The target is an anti-sigma factor antagonist from Verrucomicrobiota, or possibly one domain of it: MSGQRAQLLLHFREMSLPNPPKVLVLQGEIDLHVSSNVGASLAKIIDQQPSRQIVNLREVSYIDSSGLAALITAAKNVEDYGGRLMLTGVAENVRTILENAHLIEFFSVFPHVDAALAAT

The starting design is a 72-residue minibinder: MSILDGLAEVFKALKDNPNPENAERKIKTFEDQFKDDDKKKVDFIIGLLREFHEDQQELKKEEEKKKKKKKQ

Computed backbone of the complex, before any changes:
Amino acid sequence: MSGQRAQLLLHFREMSLPNPPKVLVLQGEIDLHVSSNVGASLAKIIDQQPSRQIVNLREVSYIDSSGLAALITAAKNVEDYGGRLMLTGVAENVRTILENAHLIEFFSVFPHVDAALAAT
Amino acid sequence: MSILDGLAEVFKALKDNPNPENAERKIKTFEDQFKDDDKKKVDFIIGLLREFHEDQQELKKEEEKKKKKKKQ
Repeated sequence: MSGQRAQLLLHFREMSLPNPPKVLVLQGEIDLHVSSNVGASLAKIIDQQPSRQIVNLREVSYIDSSGLAALITAAKNVEDYGGRLMLTGVAENVRTILENAHLIEFFSVFPHVDAALAAT
Repeated sequence: MSILDGLAEVFKALKDNPNPENAERKIKTFEDQFKDDDKKKVDFIIGLLREFHEDQQELKKEEEKKKKKKKQ
């Protein structure tokens, strides 16, 4: 192995020890009053800089602009340290909002948590 | 500056200061920054920002009601 490859390999070993994925499960209607708690929970978990921050939306029936603001803020913060914000179980109505706003590209969207954990 | 960066910045600004004059200024700045992007996309996002601002105004009104009760 050349010296340059050995240096790159050692560098990647230190940088490639990713922090464990984290899963936040939400449920019900994510409105103005709930969104503060969602944002606070995400901020607390994100302090640990998980390589994958998964937000499981399977039980979420509604999300308004305040809930979207919490997710967007989290996506920005996770992107800043090189992580990925992943959404799972996104209902069609929520997915339509994300697609219309062209915000879907800021999230990696998967059908369920296992798919998000297995993604490359 | 990406749309993600701009959007996160505006959400924070509107939450920190829900004054209508500040909201109008921040939303217009966002619109100007991304005027060369897809118009349908930007207009939809502007709608989300205005909806978010209305929510922050509601929270401010609730806080003001609590303060008036304490004074009395």

The site on the target is mostly helical. It offers nonpolar side chains (L68, A69, I72, A75, A101, L103, F106), small polar ones (S36, S65, S66, N100) and charges (K76, E79, D80, E105), with L32, H33, D64 and H102 in loops. The binder meets it with its first and third helices. All structures and outcomes here are computed predictions that no experiment has checked.

Each variant makes two swaps in the binder, starting from the current lead, which at first is the starting design.

## Variant 1

Problem: Suppose L7W/D55Q were present. Would predicted binding be poorer?

Solution: Yes, far poorer. In the lead, L7 rests on target I72, while D55 touches target L32 and hydrogen-bonds to S66. The variant has no reliable placement on the target. Tryptophan may be too bulky, or glutamine may fit badly.

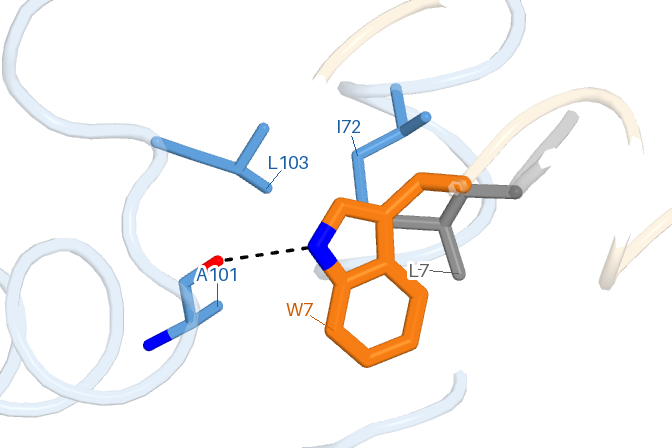
L7W near target I72, A101 and L103, with the old side chain gray, the new one orange and target residues blue. Each close-up shows one of several predicted models, with close polar atoms joined by dashes; the text goes by what most predictions agree on, which may be fewer bonds.

## Variant 2

Problem: What does L7G/L59F do to predicted affinity?

Solution: It lowers it sharply, and the complex becomes uncertain. Glycine removes the side chain that meets target I72 and tends to loosen helices. Phenylalanine may also crowd target L32, which L59 touches.

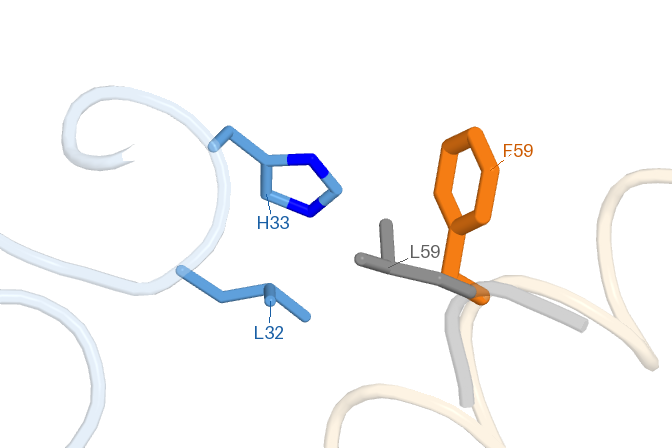
L59F beside target L32 and H33, with the variant laid onto the earlier design's pose.

## Variant 3

Problem: Is D5E/D55N expected to compromise recognition of the target?

Solution: Yes, severely. D5 forms a salt bridge with target K76, and D55 hydrogen-bonds to target S66 near the like charge of D64. Both swaps look mild, yet no dependable binding mode remains, and the contacts do not say why.

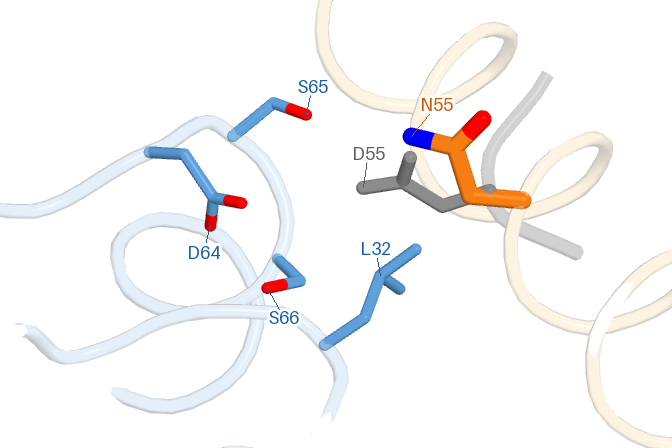
D55N among target L32, D64, S65 and S66.

## Variant 4

Problem: With F44A/D55L, would the design be a poorer binder in the model?

Solution: No, a better one. F44 lay against target N100 and A101, whereas alanine only grazes N100 and H102. L55 gives up the hydrogen bond to target S66 but packs against L32 and D64, with no charge to repel the latter. Binder L48 gains target S65 and L103, although D5 loses its salt bridge.

Leucine plausibly suits its nonpolar neighbour, and less bulk at 44 may let the helix settle, but neither swap can be credited alone. Both carry forward in the new lead.

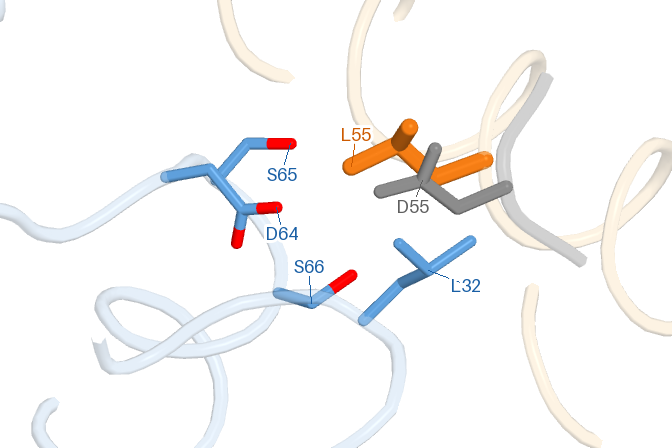
D55L among target L32, D64, S65 and S66.

## Variant 5

Problem: How does I3V/D37E change computed affinity?

Solution: It raises it. Valine, one carbon smaller than isoleucine, keeps the nonpolar contact with target F106. Binder position 37 lies in a loop and makes no lasting target contact with either acid. These contacts leave the gain unexplained. This variant becomes the current lead, carrying all four swaps.

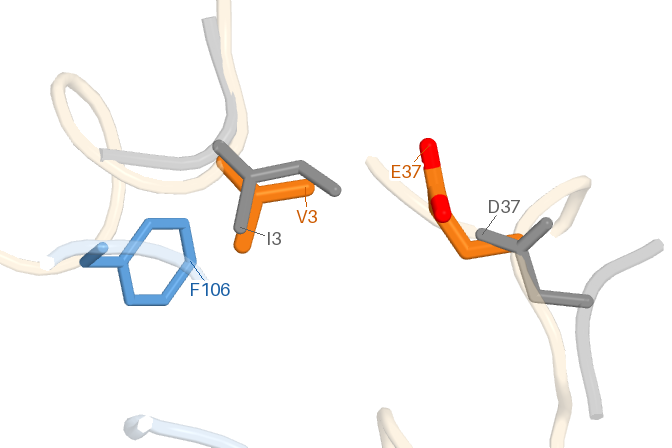
I3V and D37E, with target F106 drawn.

## Variant 6

Problem: Does K26A/L48F compromise predicted recognition?

Solution: No, it is about the same. Position 26, in the binder's second helix, has no steady target contact before or after. F48 keeps leucine's contacts with target S65 and L103 and adds L68 and I72, but binder L4 loses I72 and A75. The ring seems to fit this nonpolar patch, with gains perhaps offset by losses. The lead is unchanged.

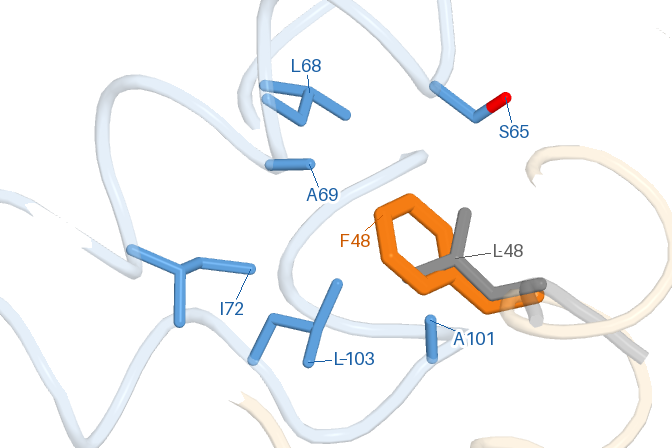
L48F with target S65, L68, A69, I72, A101 and L103.

## Variant 7

Problem: Suppose the lead carried D5N/F11L. Would modelled binding weaken?

Solution: Yes, greatly. N5 replaces a repulsion from target E79 and D80 with a hydrogen bond to E79. However, F11 covered target A69 and I72, and leucine reaches only A69. Binder L4 also loses I72 and K76, and L48 loses L103. Weaker nonpolar packing may outweigh the new contacts, which include a salt bridge from binder E9 to target K76.

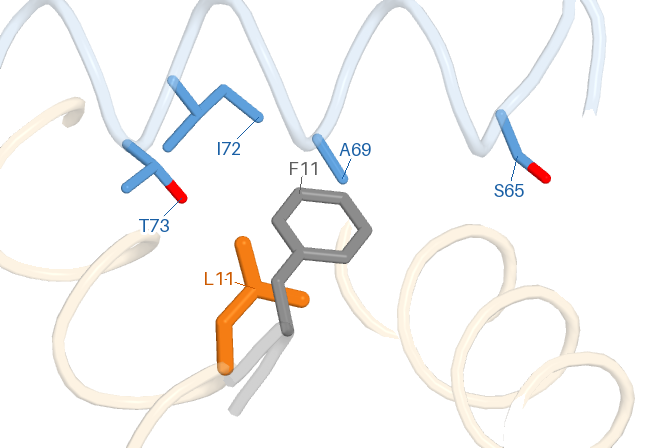
F11L near target S65, A69, I72 and T73.

## Variant 8

Problem: What happens to expected affinity with L7P/A8S?

Solution: It falls steeply, with no trustworthy complex. L7 and A8 lie against target I72 and K76, respectively. Proline lacks the backbone NH that a helix needs, and serine favors helices less than alanine, so the binder's first helix may be disrupted.

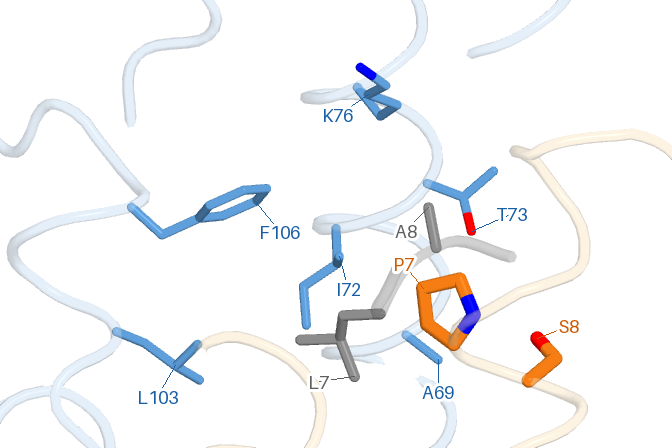
L7P and A8S with target A69, I72, T73, K76, L103 and F106.

## Variant 9

Problem: Is K41M/E51D predicted to impair recognition?

Solution: Yes, badly, leaving the binder's position uncertain. In the current lead, K41 leans on target H102 and forms a salt bridge with E105, which uncharged methionine cannot do. E51 only brushes target S65, but aspartate is less comfortable in a helix. Either change could contribute.

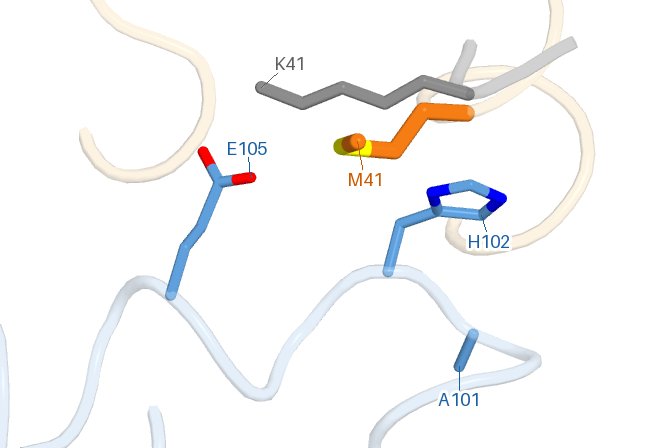
K41M near target A101, H102 and E105, with the variant laid onto the earlier design's pose.

## Variant 10

Problem: Would F11A/K15E make this a poorer binder in the prediction?

Solution: Yes, a much poorer one, with no convincing fit. Alanine removes the ring that covers target A69 and I72. K15 only skims target S36, so the lost ring seems the likelier cause, though the charge reversal may matter too.

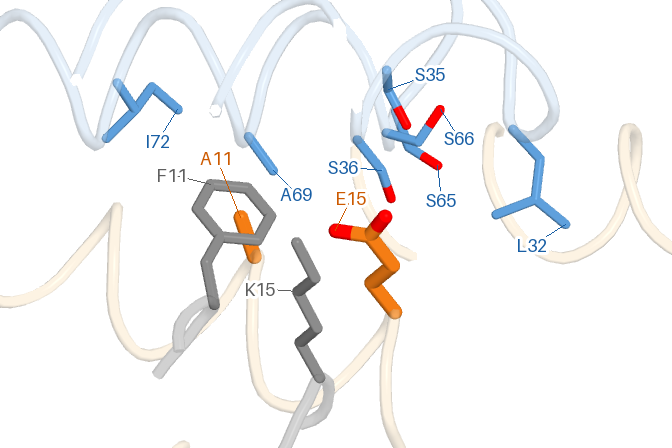
F11A and K15E with target L32, S35, S36, S65, S66, A69 and I72.

## Variant 11

Problem: What does K41I/A44R do to modelled affinity?

Solution: It lowers it greatly, and no reliable arrangement emerges. Isoleucine cannot keep K41's salt bridge to target E105. Arginine puts a long, charged side chain where A44 lightly meets target N100 and H102, and its charge evidently does not make up for the change at 41.

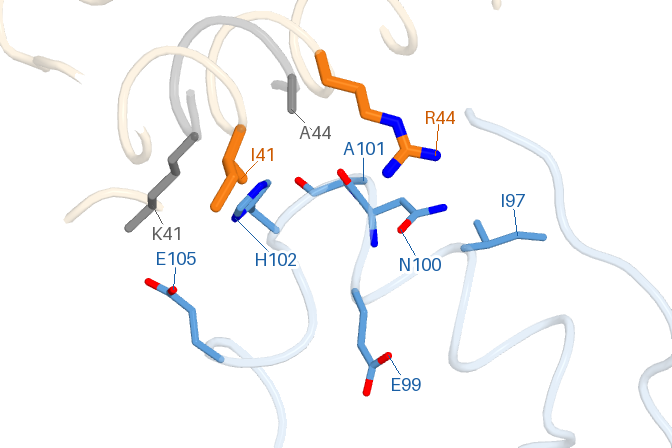
K41I and A44R with target I97, E99, N100, A101, H102 and E105, the variant laid onto the earlier design's pose.

## Variant 12

Problem: Does L48E/F52Y compromise recognition in the model?

Solution: Yes, severely, and the docking is uncertain. Glutamate brings a charge to where L48 meets target S65 and L103, probably a costly place to bury one. F52 sits against target S65, S66 and A69, with a backbone hydrogen bond to S65, and may lack room for tyrosine's hydroxyl.

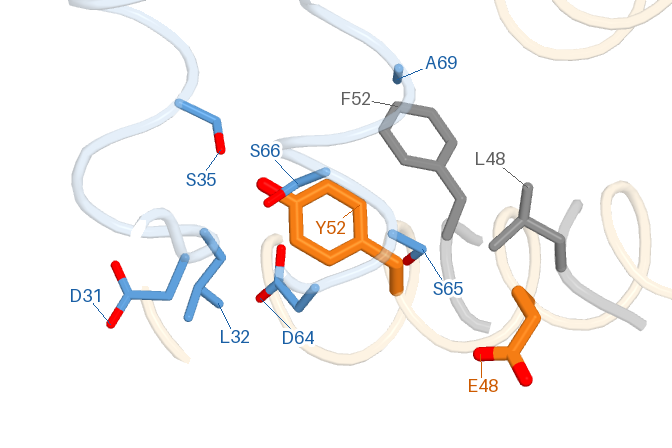
F52Y and L48E with target D31, L32, S35, D64, S65, S66 and A69, the variant laid onto the earlier design's pose.

## Variant 13

Problem: Suppose L7F/E51L were introduced. Would predicted binding be weaker?

Solution: Yes. F7 extends leucine's contact with target I72 to A69 and T73, and L51 makes a backbone hydrogen bond to target S65, which E51 only grazed. D5 regains its salt bridge. Yet binder V3 loses target F106, and L4 loses I72 and A75. The larger ring may lever the start of the helix away, so added contacts at one position need not mean a better interface.

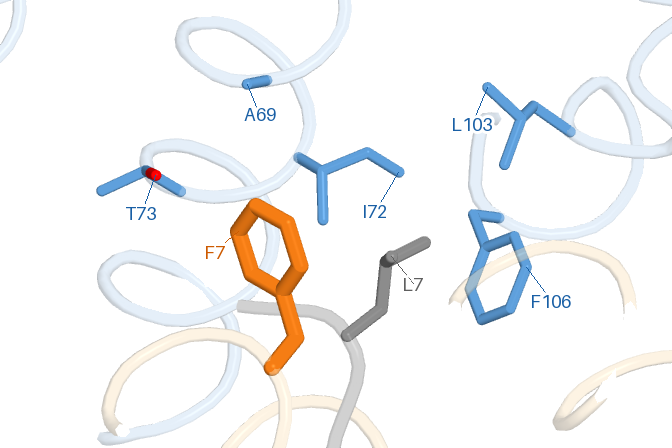
L7F with target A69, I72, T73, L103 and F106.

## Variant 14

Problem: How does expected affinity respond to L4F/L48A?

Solution: It drops sharply, with no dependable binding mode. L4 nestles among target I72, A75, K76 and F106, where a ring may not fit. Alanine at 48 is probably too short to reach target L103. One spot may be overfilled and the other left hollow.

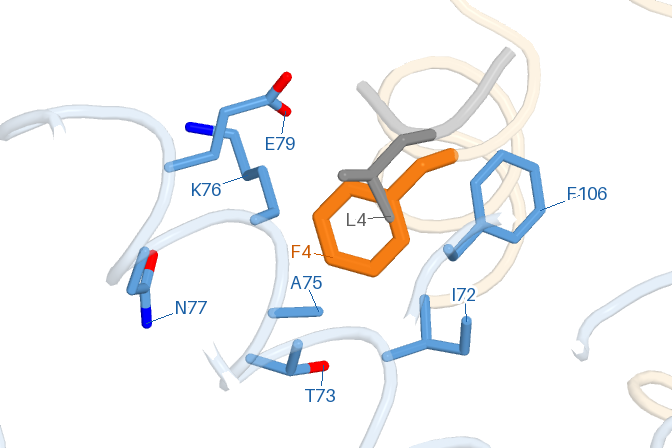
L4F with target I72, T73, A75, K76, N77, E79 and F106, the variant laid onto the earlier design's pose.

## Variant 15

Problem: Is L4Y/F11M expected to harm recognition?

Solution: Yes, greatly, and the binder's placement is unclear. Tyrosine again puts a ring into L4's niche beside target I72 and F106. Methionine is nonpolar but flexible, and may not replace the flat face that F11 presents to target A69 and I72.

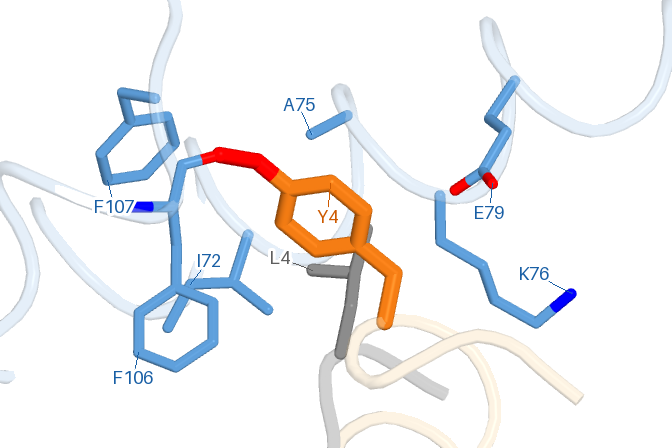
L4Y with target I72, A75, K76, E79, F106 and F107.

## Variant 16

Problem: With D5N/L59I, would computed binding be poorer?

Solution: Yes, far poorer, with no credible complex. Asparagine removes a negative charge near target E79 and D80, which might seem helpful, and L59 has only glancing contact with target L32 and H33. These contacts do not account for so large a loss.

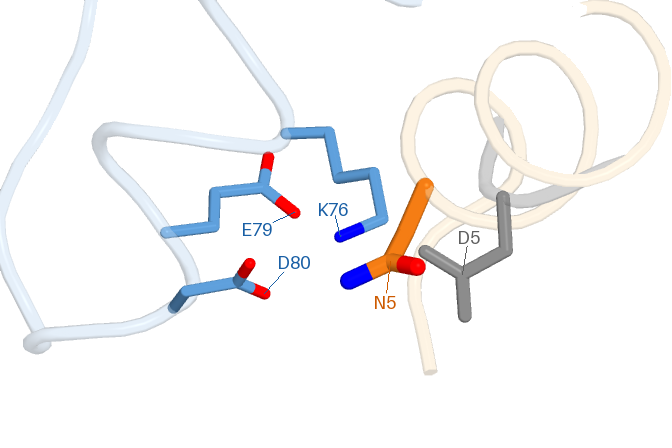
D5N near target K76, E79 and D80.

## Variant 17

Problem: What does K15M/L59I do to predicted affinity?

Solution: It lowers it greatly. M15 loses lysine's faint contact with target S36, I59 grazes target L32 but no longer H33, and binder L55 loses target D64. These changes seem small for the outcome. Both variants containing L59I fare badly, perhaps because isoleucine's branch near the backbone suits this helix less well, but neither isolates it.

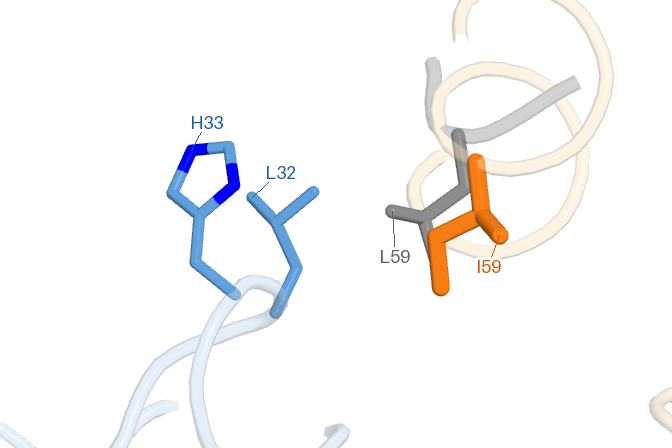
L59I beside target L32 and H33.

## Variant 18

Problem: Does D5E/F11I compromise modelled recognition?

Solution: Yes, severely. E5 lies against target K76, and I11 still touches target A69 and I72. The binder's third helix appears to shift, however: despite some new contacts, L48 loses target L103, F52 loses its hydrogen bond to S65, and L55 loses D64. The shape of residue 11 may help position both helices, though D5E could share the blame.

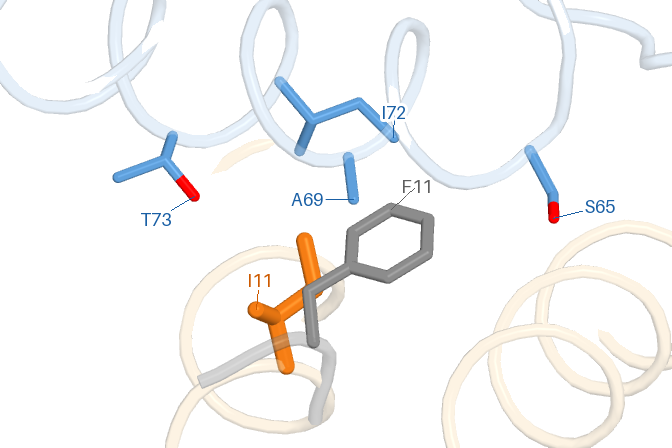
F11I near target S65, A69, I72 and T73.

## Variant 19

Problem: Suppose V3S/L48P were present. Would the design be predicted to bind less well?

Solution: Yes, much less well, with no reliable fit. Serine removes the nonpolar surface that V3 offers target F106. Proline probably distorts the binder's third helix just where L48 meets target S65 and L103.

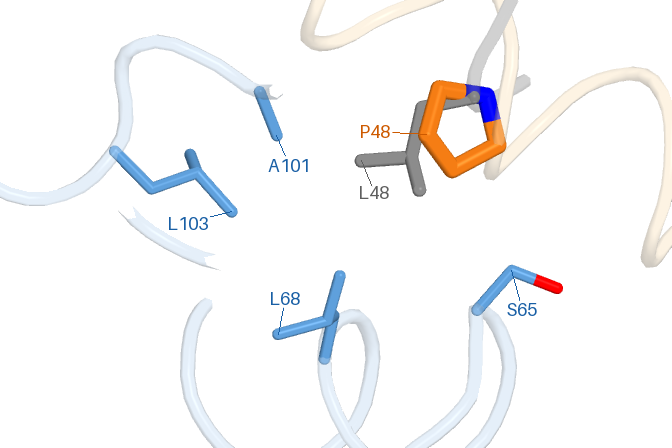
L48P with target S65, L68, A101 and L103.

## What the target wants

The best design overall is variant 5, which carries I3V/D37E/F44A/D55L and is predicted to bind far better than the starting design, with a confidently modelled interface: MSVLDGLAEVFKALKDNPNPENAERKIKTFEDQFKDEDKKKVDAIIGLLREFHELQQELKKEEEKKKKKKKQ

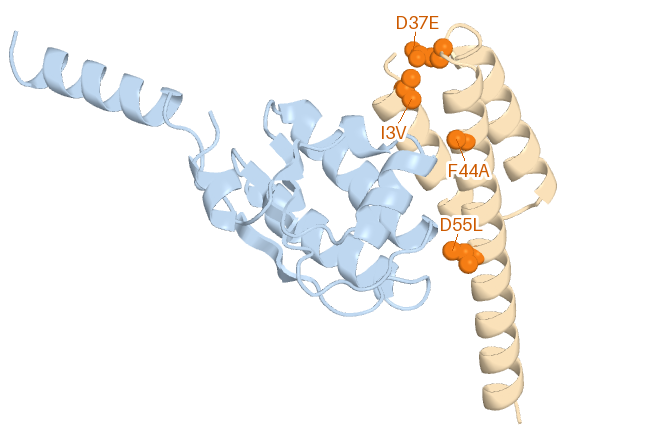
The whole final complex, with the target pale blue, the binder pale orange and side chains that differ from the start as orange spheres.

The predictions favor well-fitted nonpolar side chains on two intact helices, though paired swaps make each position's preference an inference. On the binder's first helix, they favor valine at 3 against target F106, leucines at 4 and 7 around target I72, alanine at 8 beside target K76, and phenylalanine at 11 over target A69 and I72. Every variant that replaces L4, L7 or F11 fares worse.

On the third helix, they favor lysine at 41 to pair with target E105, and a large nonpolar residue at 48 against target L103, where leucine and phenylalanine both appear to serve. F52 supplies a ring against target S65, S66 and A69. Leucine at 55, by target L32 and D64, is favored together with alanine at 44, while variants with glutamine or asparagine at 55 fare badly.

The predictions argue against proline or glycine at the helical contacts, rings at 4 or 7, and a small or charged residue at 48. They also advise caution with mild-looking swaps at 5 and 59, and with any larger side chain that gains contacts at its neighbours' expense.